Target, a DUF1857 domain-containing protein from Paraburkholderia: MISVSQELKVNPDQSGLAPLSRSDLWKGLKMKAENALPFVQGMSKCDVVERTENGLIRDIEFQGKPARERITFYPEKKVVFLRLSGDADGIIVNEILGTDDDLRVRFSFAFQLTEAESGSREEEELRKAVETAYVAAVDATLNGIRSAKANGSL

Starting binder, a 68-residue minibinder: SNFDEEIERIARDFGPDAGRFVRQVVDGLQEAFADDEDGEELDALVRRFMPMAIWLYIQLVFFVNPNQ

The site lies mainly on the target's β-strands. Hydrophobic L82, I91 and V93 sit among polar and charged residues, including S3, R70, K78, D89 and R106. The binder lays its second and third helices across this surface. All structures are computed, and each replacement's effect is inferred from those predictions rather than measured.

## Trial 1: F21Y/F33L

The F21Y/F33L variant's predicted affinity is far lower than that of the starting design, the first running best. In the binder's second helix, F21 rests on target V93 and F33 on target L84. The variant has no reliable placement. Tyrosine may bring a hydroxyl into a nonpolar contact, or leucine may cover less surface.

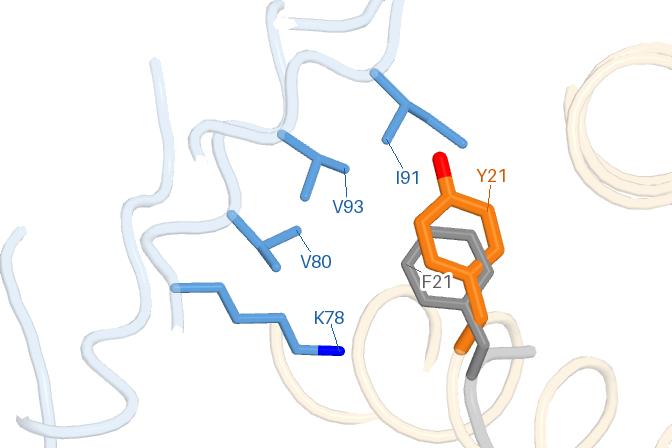
F21Y overlaid on the earlier pose near target I91 and V93, with the old side chain gray, the new one orange and target residues blue. Here and below, any dashes link polar atoms that lie close in one sampled model; only those that persist from model to model count as bonds in the text.

## Trial 2: Q24R/A32S

Q24R/A32S is a large loss for predicted binding. Binder Q24 lies against target Y74 and hydrogen-bonds to K78, while binder A32 touches target R70. The variant cannot be placed with confidence. Arginine beside K78 plausibly causes charge repulsion, though the serine may contribute.

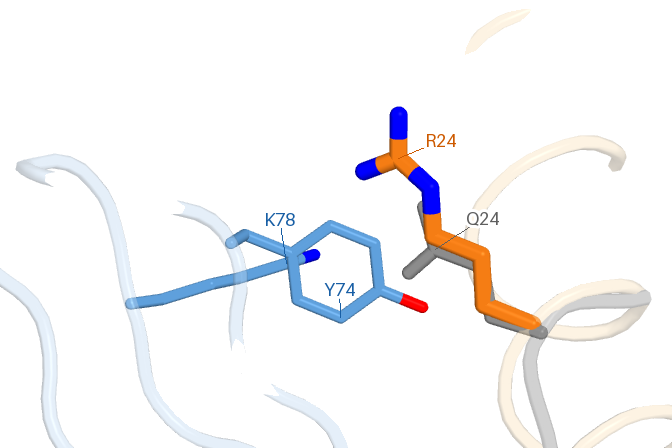
Q24R overlaid on the earlier pose, beside target Y74 and K78.

## Trial 3: E31R/Q59I

Were the binder to take on E31R/Q59I, the expected result would be weaker binding. Binder E31 forms a salt bridge with target R70 and a hydrogen bond with T52. On the third helix, Q59 hydrogen-bonds to target S3. No dependable complex emerges, perhaps because arginine repels R70 and isoleucine's side chain cannot hydrogen-bond.

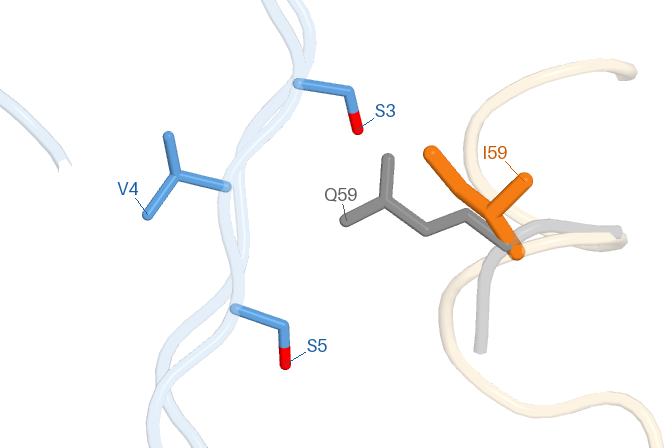
Q59I overlaid on the earlier pose, near target S3, V4 and S5.

## Trial 4: V25T/L60K

The V25T/L60K variant's computed affinity falls far below the running best's. Binder V25 nestles against target L82 and I91, and binder L60 against target R106 and S108. The new arrangement is uncertain, but both replacements add polarity to packed positions, and lysine would bring a like charge toward R106.

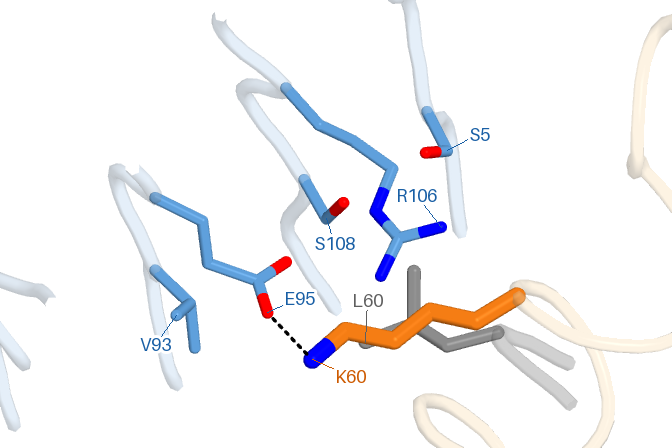
L60K near target V93, E95, R106 and S108.

## Trial 5: G28D/L42A

As modelled, G28D/L42A is a loss for binding. Binder G28 only grazes target R70 and L82, and binder L42 has no lasting contact. With the variant's position unresolved, contacts explain little. Aspartate may fit poorly beside L82, or alanine may weaken the binder's own packing.

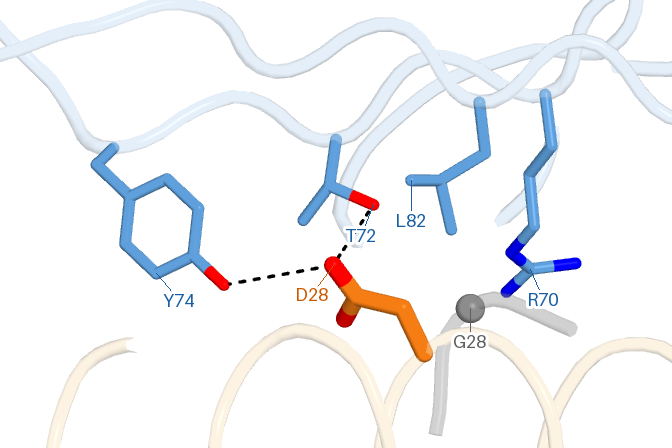
G28D near target R70, T72 and L82.

## Trial 6: Q24E/Q59D

With Q24E/Q59D, the binder is predicted to bind more tightly. Binder E24 still leans on target Y74, adds a backbone hydrogen bond to it, and turns the hydrogen bond with K78 into a salt bridge. The shorter D59 keeps the bond to target S3. Nearby, binder M52 gains target I91 but leaves A110 and Q112, and binder L56 leaves F109. Charge pairing may help, though neither replacement is tested alone. This variant becomes the running best.

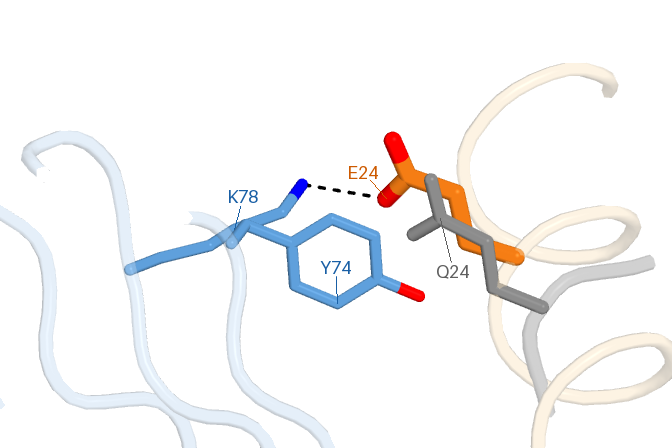
Q24E beside target Y74 and K78.

## Trial 7: E24Q/F33Y

The E24Q/F33Y variant's predicted affinity is about the same as the running best's. Binder Q24 returns to an ordinary hydrogen bond with target K78, and Y33 meets target L84 as phenylalanine does. The salt bridge therefore seems dispensable, unless tyrosine offsets its loss. The running best keeps E24 and F33.

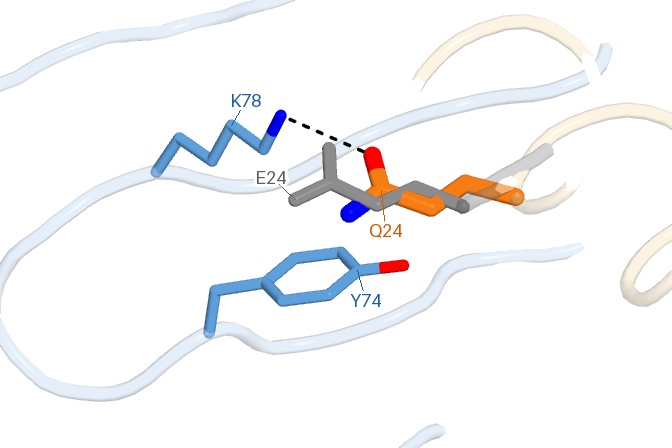
E24Q beside target Y74 and K78.

## Trial 8: V25I/L56P

V25I/L56P is a severe setback for modelled binding. Binder V25 contacts target L82, and binder L56 lies on target I91 and A110. No trustworthy fit is found. Proline lacks the backbone NH that a helix needs and probably distorts the third helix, although isoleucine could also crowd L82.

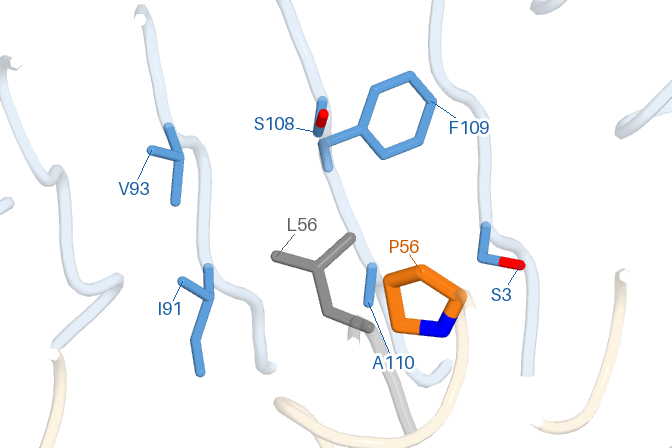
L56P near target I91, S108 and A110.

## Trial 9: G28Y/A53L

Adopting G28Y/A53L would be expected to weaken binding greatly. Binder G28 and A53 only brush the target, near R70 and T72 and near I91 respectively. The variant docks differently, with Y28 hydrogen-bonding to target E125 and resting on K128 and A129, while L53 skims V130. The original interface seems to lack room for one or both larger side chains.

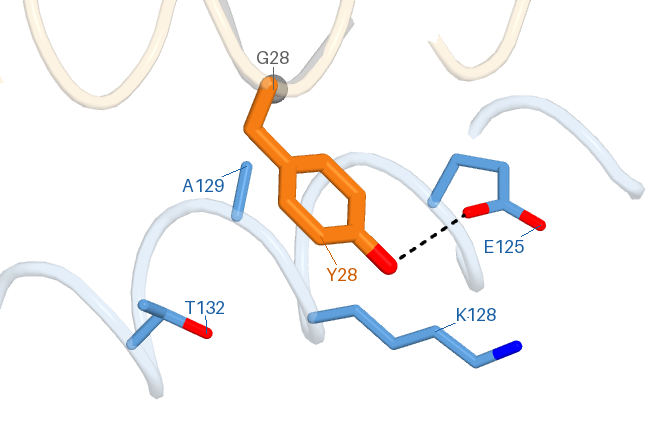
G28Y near target E125, K128 and A129, with the old binder overlaid on the new pose.

## Trial 10: F49M/A53D

The F49M/A53D variant's computed affinity is much lower than the running best's. Binder F49 covers target L82, R83, L84 and I91, and A53 sits close to I91. The variant settles into no clear position. Burying aspartate beside that hydrophobic residue is a likely cost, though methionine's share is unknown.

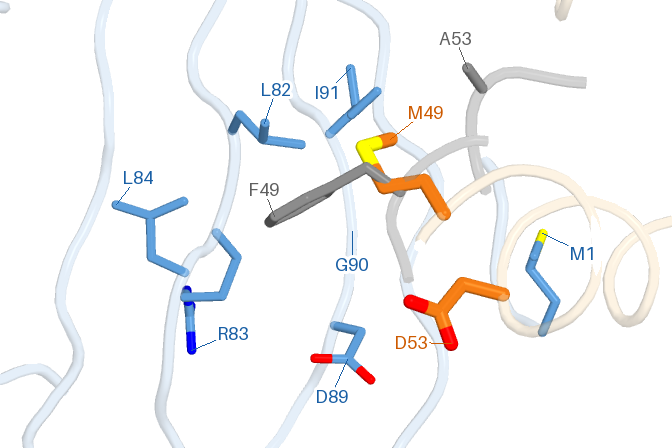
F49M and A53D near target L82, L84, D89 and I91.

## Trial 11: G28S/V61G

G28S/V61G is a gain for predicted binding. Where glycine hardly reaches the target, binder S28 hydrogen-bonds to target R70 and T72, with a backbone bond to R70 as well. Serine appears small enough for the gap and polar enough to use it. Binder position 61, in a loop, has no persistent contact either way, but glycine's flexibility could matter. Both replacements join the running best.

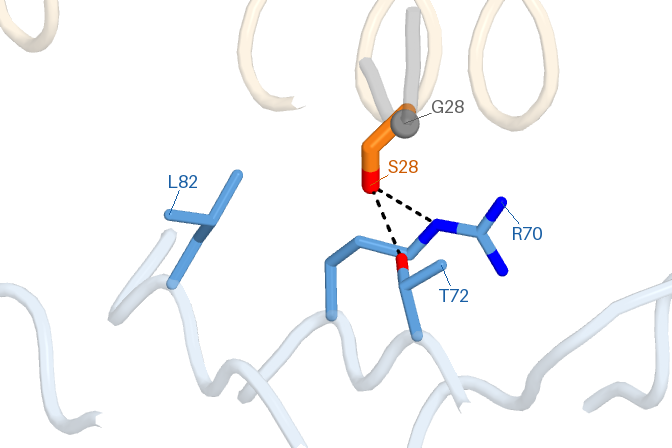
G28S near target R70, T72 and L82.

## Trial 12: F49K/F62H

Were the binder to acquire F49K/F62H, its predicted binding would improve. Binder K49 retains phenylalanine's contacts with target L82 and I91, and adds a salt bridge to D89 and a hydrogen bond to the R83 backbone. Lysine's hydrocarbon stem and charged tip suit this mixed patch. In the binder's loop, H62 gives up target S108 but hydrogen-bonds to R106. Binder E31 loses target T52, and binder R48 its bond to the L84 backbone. The pair is carried forward.

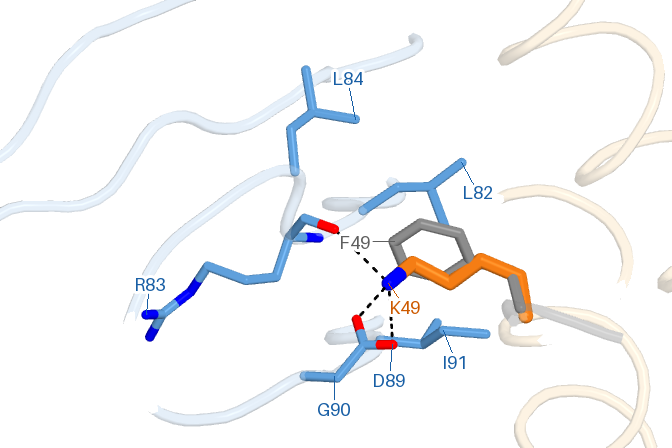
F49K near target L82, R83, D89 and I91.

## Trial 13: R48Q/K49F

The R48Q/K49F variant's modelled affinity is far below the running best's. Both binder salt bridges to target D89 disappear. Q48 keeps a hydrogen bond to it, while F49 touches L82 and I91 but cannot bond to the R83 backbone. Binder F33 also leaves target L84, and E31 loses its bond to target N54. Earlier designs tolerate F49 alongside R48, so the likely problem is leaving D89 without any positive partner.

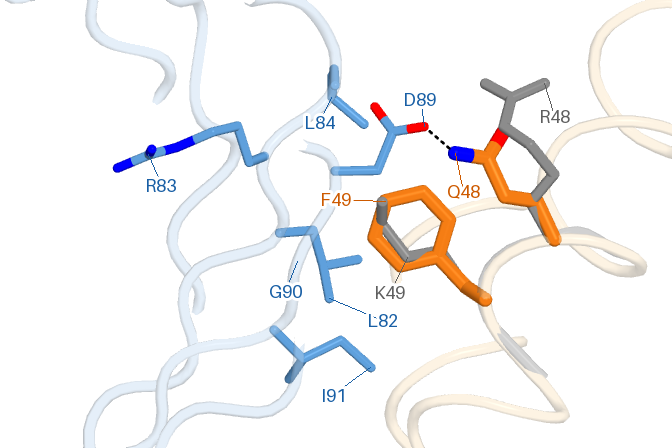
K49F and R48Q near target L82, R83, D89 and I91.

## Trial 14: M52N/W55L

By prediction, M52N/W55L is a heavy loss for binding. Binder M52 spans target M1, D89, G90, I91 and F111, and binder W55 also rests on M1. The variant yields no credible complex. Short, polar asparagine and the smaller leucine probably leave this surface poorly covered.

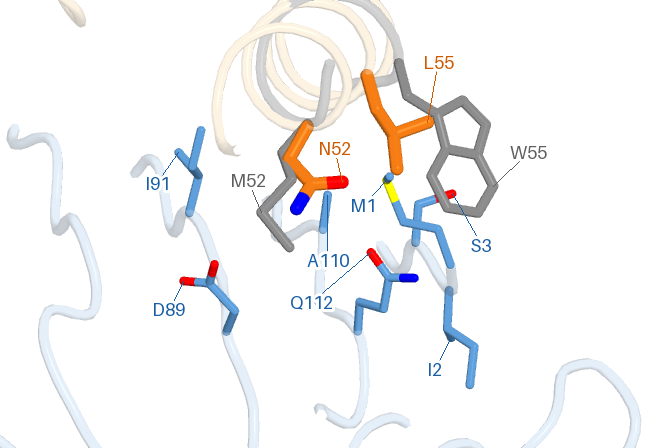
M52N and W55L overlaid on the earlier pose, near target M1, D89 and I91.

## Trial 15: W55F/H62F

Taking on W55F/H62F would leave expected binding essentially unchanged. Binder F55 keeps target M1 and reaches I2 and S3. F62 trades the hydrogen bond to target R106 for packing across V93, E95, R106 and S108, while binder L56 loses S108. Both positions seem to accept another aromatic ring, though opposing effects could cancel. The running best stands.

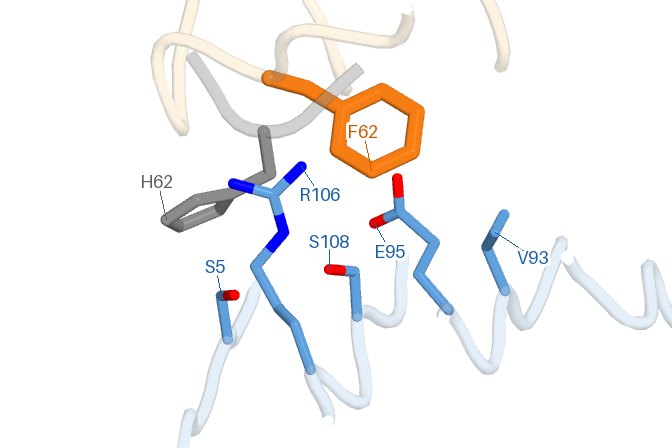
H62F near target V93, E95, R106 and S108.

## Trial 16: V25L/E31T

The V25L/E31T variant's predicted affinity is much lower than the running best's. Binder L25 still meets target L82, but T31 merely grazes target E53, giving up glutamate's bonds to R70 and N54. Binder S28 also loses its hydrogen bonds to R70 and T72. Binder F21 gains target V80, and E24 a backbone bond to Y74, evidently without compensating. Either replacement could have unsettled the network around R70.

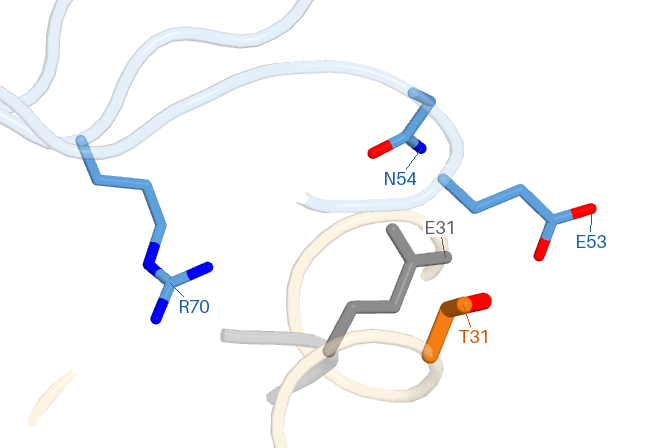
E31T near target E53, N54 and R70.

## What the target wants

The best design comes from trial 12 and carries Q24E/G28S/F49K/Q59D/V61G/F62H. It is predicted to bind far better than the start, with a confidently modelled interface.

Final binder: SNFDEEIERIARDFGPDAGRFVREVVDSLQEAFADDEDGEELDALVRRKMPMAIWLYIDLGHFVNPNQ

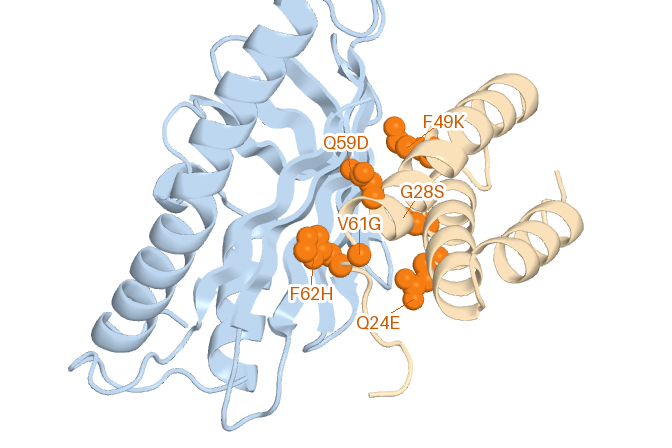
The final complex, with the target pale blue, the binder pale orange and side chains that differ from the start as orange spheres.

Since replacements come in pairs, single-position preferences remain inferences. The predictions favor a hydrophobic center, with binder F21 on target V93, V25 and L29 on L82, M52 across M1 and I91, and L56 and L60 near S108. Aromatic rings suit binder positions 33, 55 and 62.

Around that center, they favor matched polar partners. Binder R48 and K49 supply positive charge to target D89. A small S28 and an acidic E31 engage target R70, with S28 also reaching T72. Glutamate or glutamine at binder position 24 meets target K78, and D59 bonds to target S3.

They disfavor positive charge facing target R70, K78 or R106, bulky or acidic residues at binder positions 28 and 53, proline within the third helix, and loss of hydrophobic cover at 52 and 60. Valine is the safest choice at 25, since every variant replacing it fares much worse in the predictions.